Client: What is the target, and where does the binder sit?

Consultant: It is galectin-related protein-like isoform X1 from Dunckerocampus dactyliophorus, possibly just one domain. A two-helix, 63-residue minibinder lies over a largely hydrophobic loop, bordered by strands and polar side chains. All structures and binding outcomes here are computed, not measured.

Client: The target sequence is: MKREATRRPKWKISSSEESKVSISSTEQKDQRHLAVPFRGHITGGMRPGRKVIIFAVLDAHPDRFYIALTCGCGMSREPPLDVALEICVRFKERQVLRRACVRGAWGRADSAVPFFPFIKDQPFKMEMQCEHGRFRVFLDGQQLFDFHHRVAPLHLIDTLWIRGSVAITKLA

The starting binder is: MEEEEEKEKADLKAFKIFLRYFLFWFKRLVKNAKSSKVIFKIILNQLLNFKAFLKELKKRKKQ

In silico complex, binder last:
């Protein structure tokens, strides 16, 4: 059973670069979380079988947080030109909103989930799996929703953004 | 009578799906909880999810 390539996008690897660059500094390595707002590159973009895994901890009094997959980086426009999937978790409303932005036009947000599993001040693991026709999003191993592709080709979806009331502990 | 039977089957299916998620998340969250304060947060979250499910179920019946 082969899961390596689908579960570990090569975008930061910062841990592997950190290991190589800082052989001795591995013992002195930074124990802090990755900075939020966060922006990272997905080498080669998304493709069927690829999975992005986010380990995070929610703030003690979260309002909302965002996780997005976009085409390209450094877009200064509002709205961004192509956002393949933006997830917005809203704690007051207990909603998980999902939408895409295609050529500057935001689509309607999907909001239905079978369950709101986010607990303030607690860790979670989110997996975003790319399939031929959709993203499947899992929280702590259970699928929370799927989202049919509205942006193509998939390999152009090469940037991860994270912002809001969340701290990142690990990306894989 | 057929309409009522179809609604019961749909409600049962929806309840079974909700219950699967409810039990999965409850078990996993409790297993990982390290304090009673966290347990209370988990219980509150489960109650809020059940309330939301019931609200959604009532909304579907009004259609």
């Amino acid at each position: 059973m082969k899961r390596e390539a689908t579960r570990r996008p090569k975008w930061k690897i910062s841990s592997s670069e950190e290991s190589k660059v800082s052989i001795s500094s591995t013992e002195q390595k930074d124990q802090r979380h990755l900075a939020v707002p966060f922006r990272g590159h997905i080498t080669g973009g998304m493709r069927p079988g690829r999975k992005v895994i986010i380990f995070a901890v929610l703030d003690a009094h979260p309002d909302r947080f965002y996780i997005a997959l976009t085409c390209g980086c450094g877009m200064s426009r509002e709205p961004p030109l192509d956002v393949a999937l933006e997830i917005c978790v809203r704690f007051k409303e207990r909603q998980v909103l999902r939408r895409a932005c295609v050529r500057g036009a935001w689509g309607r947000a999907d909001s239905a989930v079978p369950f709101f599993p986010f607990i303030k001040d607690q860790p979670f693991k989110m997996e975003m799996q790319c399939e031929h026709g959709r993203f499947r999003v899992f929280l702590d191993g259970q699928q929370l929703f799927d989202f049919h592709h509205r942006v193509a080709p998939l390999h152009l979806i090469d940037t991860l953004w994270i912002r809001g009331s969340v701290a990142i502990t690990k990306l894989a | 009578m057929e309409e009522e039977e179809e609604k019961e089957k749909a409600d049962l299916k929806a309840f079974k799906i909700f219950l699967r998620y409810f039990l999965f998340w409850f078990k996993r969250l409790v297993k990982n909880a390290k304090s009673s304060k966290v347990i209370f947060k988990i219980i509150l979250n489960q109650l809020l999810n059940f309330k939301a499910f019931l609200k959604e179920l009532k909304k579907r019946k009004k259609q």

Each mutant builds on the current lead, initially this binder. Take F24Y, K41R and N45K. Binder F24 touches target Q142, K41 touches I119 and pairs with D121, and N45 touches I119 and hydrogen-bonds to R94 and the F116 backbone. Gain, loss or neutral?

Consultant: A predicted loss, with no reliable pose, so the starting binder stays. N45K could be responsible, putting a positive charge beside target R94, but the changes come together.

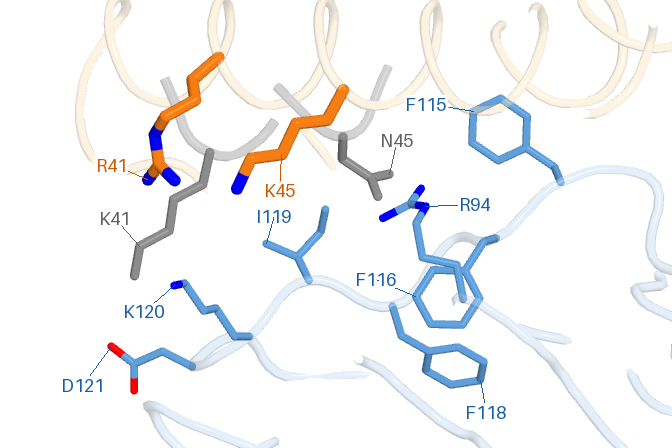
Binder N45K and K41R overlaid on the starting pose near target R94, F116, I119 and D121, with old side chains gray, new ones orange and target residues blue. Throughout, dashed lines are the polar contacts of just the one model drawn; the text counts only contacts that most of the models share.

Client: Are L23V and F24Y expected to enhance or reduce affinity? On the first helix, L23 has no steady target contact and F24 rests against Q142.

Consultant: They are expected to enhance it, and this becomes the current lead. Y24 keeps that contact and hydrogen-bonds to the target's D140 backbone, while binder Y21 loses its bond to the Q143 backbone. V23 stays out of contact. The new hydroxyl may help, though it isn't tested alone.

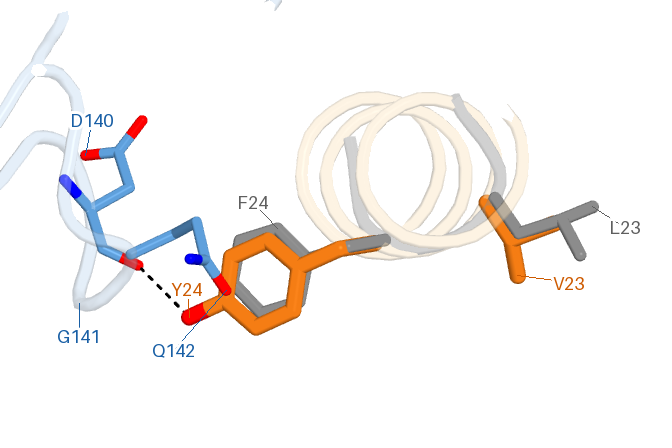
Binder F24Y and L23V with target D140, G141 and Q142.

Client: Any penalty from Y21L, W25F and K41L? Y21 touches target P114, F115 and Q142; W25 covers F115, P117, L139, Q142 and L144; K41 touches I119.

Consultant: None; the prediction is a bonus, and all three join the current lead. L21 keeps the same partners, F25 keeps all but L144, L41 adds K120, and binder I17 reaches P114. Compact, nonpolar side chains may fit this hydrophobic surface better.

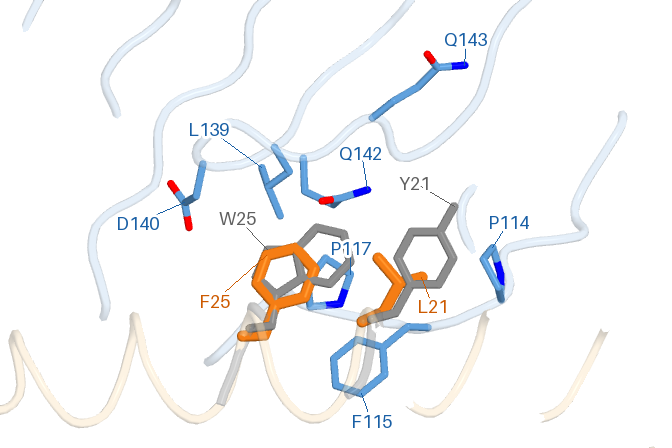
Binder W25F and Y21L near target P114, F115, P117, L139 and Q142.

Client: Do L21F, Y24K and L48Q make it a weaker binder? L21 touches target P114, F115 and Q142, Y24 engages D140 and Q142, and L48, on the second helix, leans on R94.

Consultant: Yes, far weaker in the prediction, so the current lead stands. Q48 and nearby binder residues gain hydrogen bonds to R94. But F21 retains only F115, K24 loses the D140 bond, and binder I17, F18 and F22 come off the loop. The extra bonds apparently cannot replace that packing.

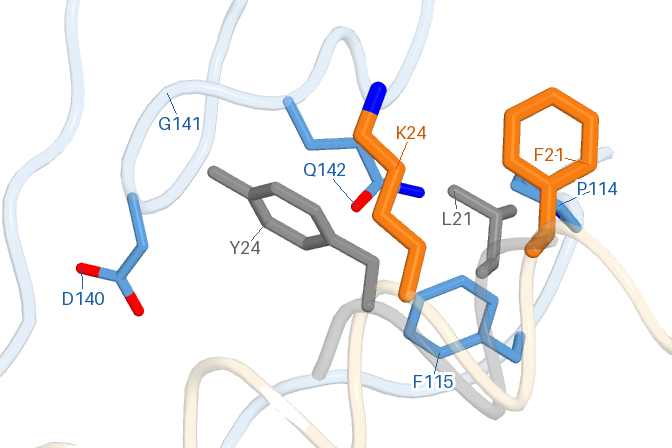
Binder L21F and Y24K near target P114, F115, D140 and Q142.

Client: Should I prioritize F22M, Y24F and L48V? F22 touches target F115, Y24 bonds to D140 and touches Q142, and L48 touches R94.

Consultant: No particular reason; predicted binding is about the same, and we keep the current lead. All three positions keep their packing partners. F24 gives up the D140 bond, suggesting it is dispensable here, unless the other changes compensate.

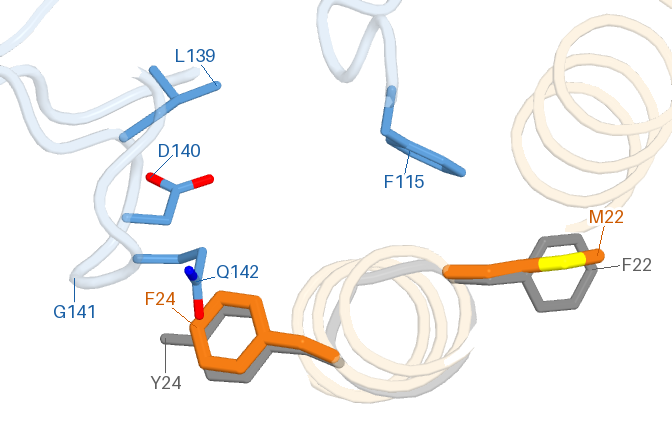
Binder Y24F and F22M near target F115, D140 and Q142.

Client: What do R28K, L29A and N32K do to binding? Late in the first helix, R28 touches target D140 and bonds to its backbone, L29 touches I119, and N32 has no regular partner.

Consultant: They strengthen predicted binding and enter the current lead. K28 and A29 only graze their partners, but K32 forms a salt bridge with D140 and a hydrogen bond to the P123 backbone. A lysine placed to meet that acid plausibly helps, though the credit belongs to the set.

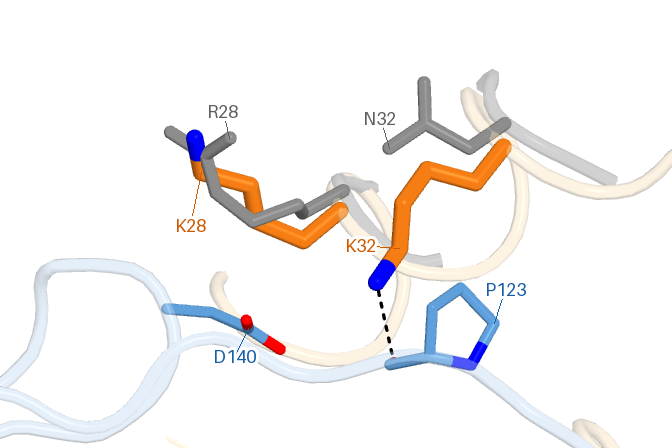
Binder R28K and N32K with target P123 and D140.

Client: How would you label N45V with N49L? Both second-helix asparagines bond to the target's F116 backbone. N45 also engages R94 and I119, and N49 lies against F115 and F116.

Consultant: A large predicted loss, and neither is kept. No dependable pose emerges. Valine and leucine side chains cannot hydrogen-bond, so they probably leave the loop's backbone without its polar partners.

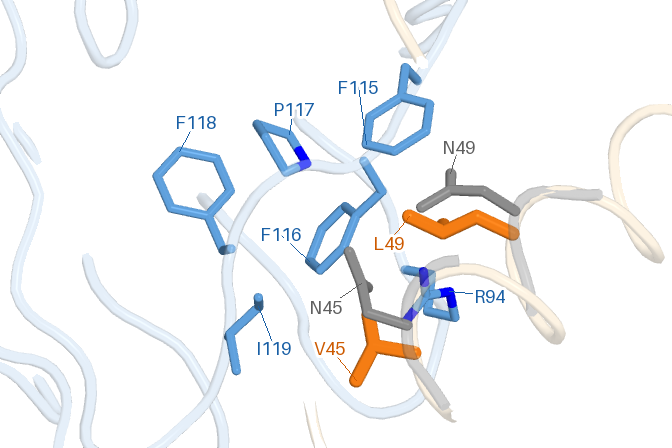
Binder N45V and N49L overlaid on the earlier pose near target R94, F115, F116 and I119.

Client: Are F26T, K34S and I42V enhancing or reducing? F26 and K34, the latter in the binder's loop, have no steady target contact, and I42 just brushes I119.

Consultant: Expected to be strongly reducing, so we leave them out. V42 settles against I119, T26 and S34 stay clear, and binder N45 and N49 gain bonds to R94. These contacts don't explain the drop. Smaller side chains at 26 or 42 might undermine the binder's own fold.

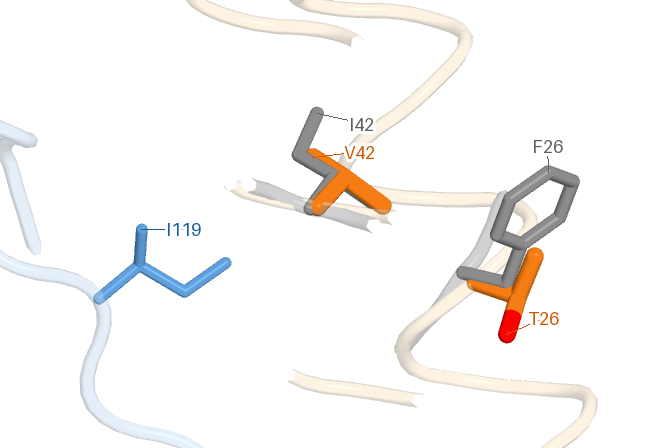
Binder I42V and F26T with target I119.

Client: Any penalty from R20K and K34S? R20 hydrogen-bonds to target Q142, and K34 has no lasting contact.

Consultant: None predicted, and no bonus either; the current lead stays. The shorter K20 only skims Q142, S34 remains out of contact, and binder K28 rests on D140. The R20 bond seems optional, and K34S looks an unlikely cause of the previous drop.

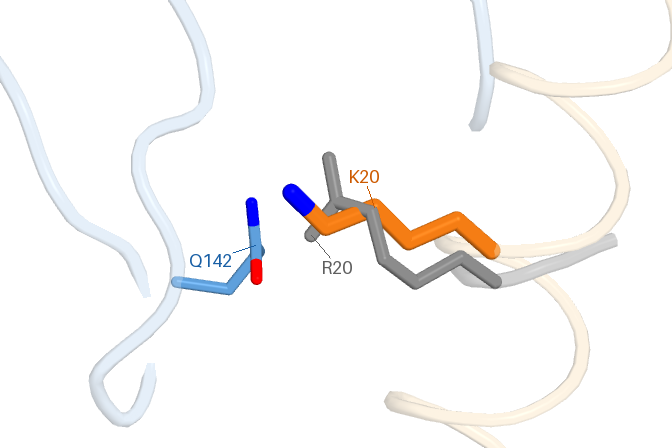
Binder R20K beside target Q142.

Client: Do I17M and F50I weaken it? I17 grazes target P114, and F50 has no consistent target partner.

Consultant: No, modelled binding is essentially unchanged, and we don't adopt them. M17 sits more firmly on P114 and I50 stays clear. Binder K28 meets D140, while K32 loses its P123 bond. These small shifts may cancel.

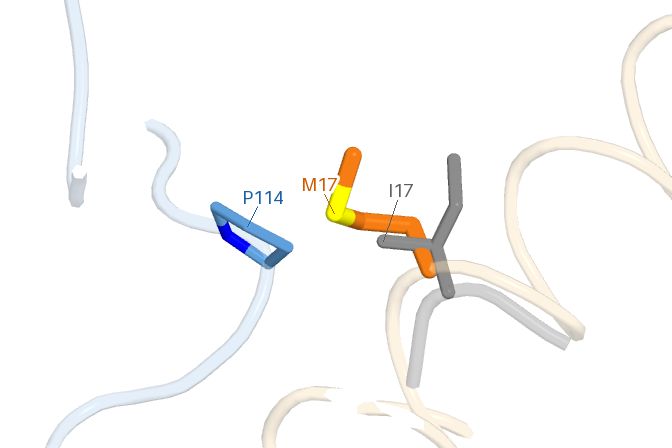
Binder I17M beside target P114.

Client: Should I prioritize I17L, F25L and N45D? I17 brushes target P114, F25 covers F115, P117, L139 and Q142, and N45 engages R94, F116 and I119.

Consultant: No, deprioritize them; predicted binding falls sharply and the pose is uncertain. Aspartate might seem suited to R94, but it lacks asparagine's hydrogen-bond donor, which the loop backbone may need. L25 also removes a broad ring, so the blame can't be assigned.

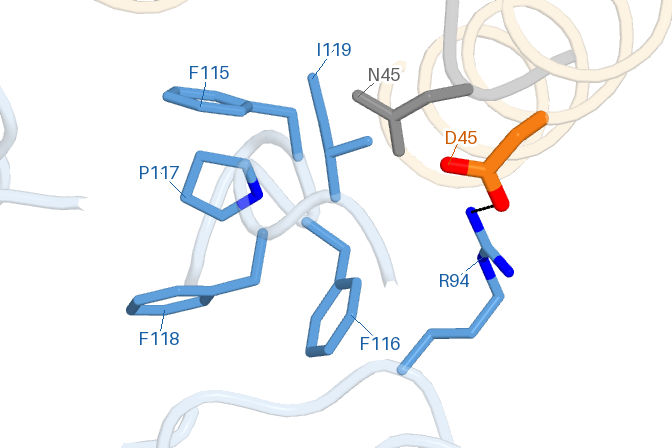
Binder N45D near target R94, F116 and I119.

Client: What do F18W and L41E do? F18 rests on target F115, and L41 on K120.

Consultant: They weaken predicted binding and are set aside. W18 still touches F115, E41 adds a salt bridge to K120, and binder N49 bonds to R94. The contacts alone don't account for the loss. An exposed salt bridge may not repay the cost of stripping water from the charges, or tryptophan may fit poorly.

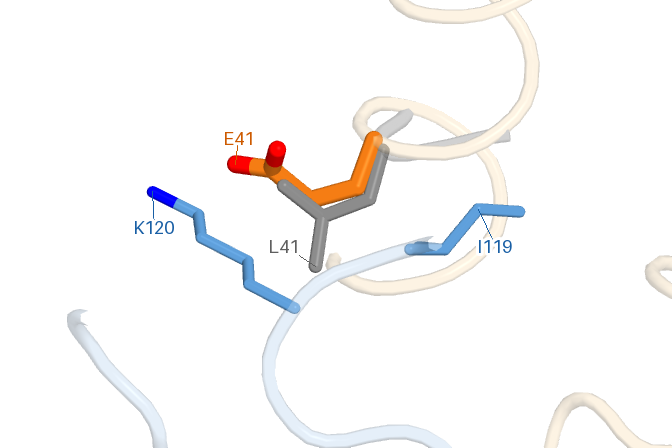
Binder L41E near target I119 and K120.

Client: Gain, loss or neutral for F22M, Y24M and F25Y? F22 touches target F115, Y24 engages D140 and Q142, and F25 spans F115, P117, L139 and Q142.

Consultant: A large predicted loss; the current lead holds. Y25 bonds to the P117 backbone but leaves L139 and Q142. M24 loses the D140 bond and hardly reaches Q142, and binder F18 and M22 come off F115. Since F22M appears in a neutral mutant, I suspect the hydroxyl at 25 or the missing ring at 24.

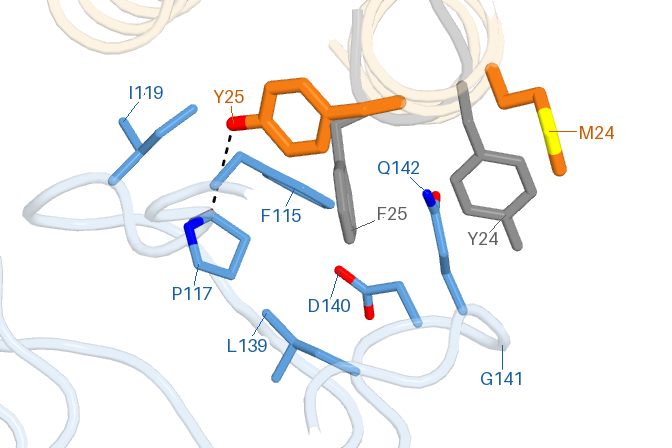
Binder F25Y and Y24M near target F115, P117, L139, D140 and Q142.

Client: Are R20K, F25I and K28N expected to enhance or reduce affinity? R20 bonds to target Q142, F25 covers the patch from F115 to L139, and K28 grazes D140.

Consultant: Expected to reduce it greatly, so none is kept. I25 reaches only F115, which binder F18 and F22 no longer touch. K20 loses Q142, N28 still grazes D140, and K32 loses its P123 bond. R20K seems tolerated elsewhere, so the likeliest explanation is that isoleucine cannot span the patch as a ring does.

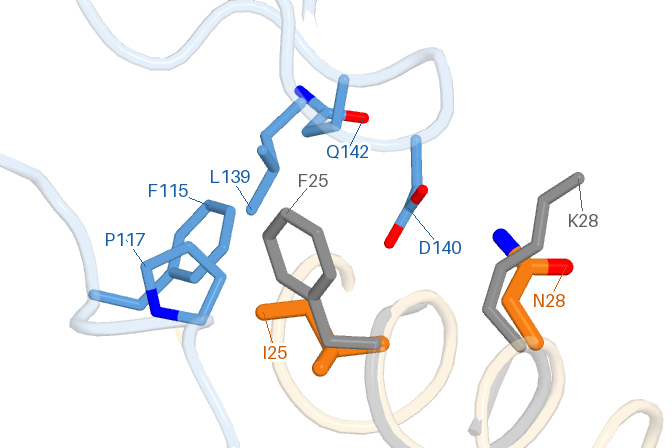
Binder F25I and K28N near target F115, P117, L139, D140 and Q142.

Client: Any penalty from F18K, Y24F and N45F? F18 touches target F115, Y24 engages D140 and Q142, and N45 bonds to R94 and F116 beside I119.

Consultant: Yes, a heavy predicted penalty, with no trustworthy pose; we discard them. Y24F appears in a neutral mutant, so suspicion falls on the charge introduced beside F115 and the ring that replaces a hydrogen-bonding amide at 45.

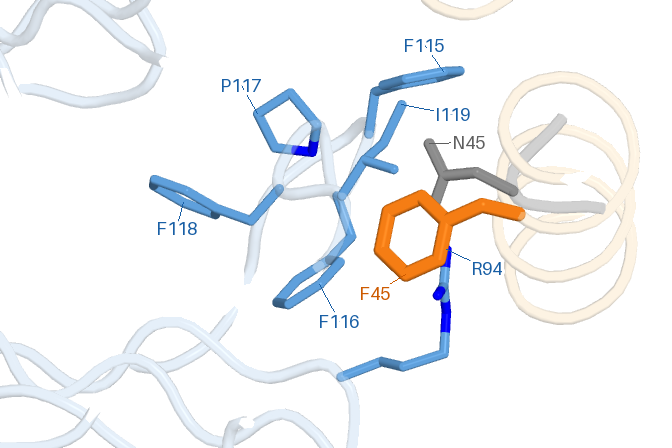
Binder N45F overlaid on the earlier pose near target R94, F116 and I119.

Client: Do I17G and F18M make it weaker? I17 lightly touches target P114, and F18 lies on F115.

Consultant: Yes, predicted to be far weaker, so they are dropped. G17 loses P114, M18 keeps F115, and K32 loses its P123 bond, although N45 and N49 gain bonds to R94. Glycine may destabilize the helix, and methionine may cover F115 less well than a ring.

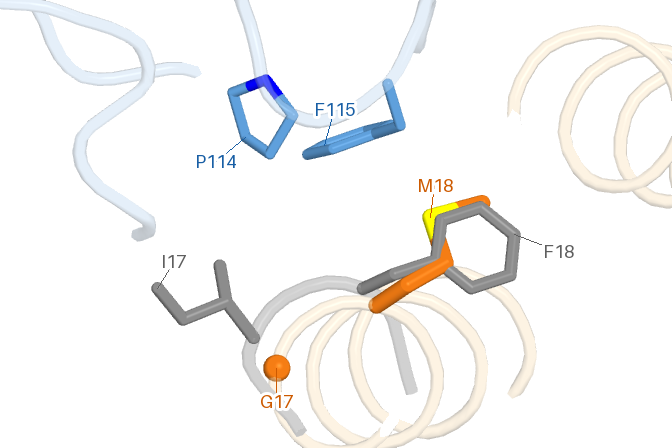
Binder F18M and I17G with target P114 and F115.

Client: Which design is best overall?

Consultant: The current lead, carrying Y21L, L23V, F24Y, W25F, R28K, L29A, N32K and K41L. Its modelled interface is confident, and its predicted binding is far better than the starting binder's.

Its sequence is: MEEEEEKEKADLKAFKIFLRLFVYFFKKAVKKAKSSKVIFLIILNQLLNFKAFLKELKKRKKQ

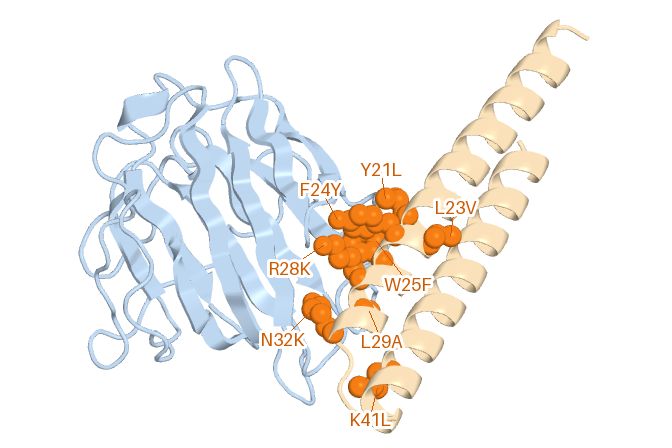
The final complex, with the target pale blue, the binder pale orange and side chains that differ from the start as orange spheres.

Client: So what does this target want?

Consultant: The predictions favor a hydrophobic face around target F115, built from binder F18, L21, F22 and F25, with F25 also reaching P117 and L139. They favor an aromatic ring at 24 against Q142, lysine at 32 for D140, and leucine at 41 against K120. On the second helix, they favor asparagines at 45 and 49 to bond with the F116 backbone, with N45 also engaging R94. Positions 20, 22 and 48 appear to tolerate conservative changes.

These preferences come from combined changes, but they argue against replacing N45, putting an aliphatic side chain or tyrosine at 25, using glycine at 17, or shrinking F26 and I42 together. Avoid trading hydrophobic packing for extra polar contacts: new bonds to R94 repeatedly appear in mutants predicted to bind worse.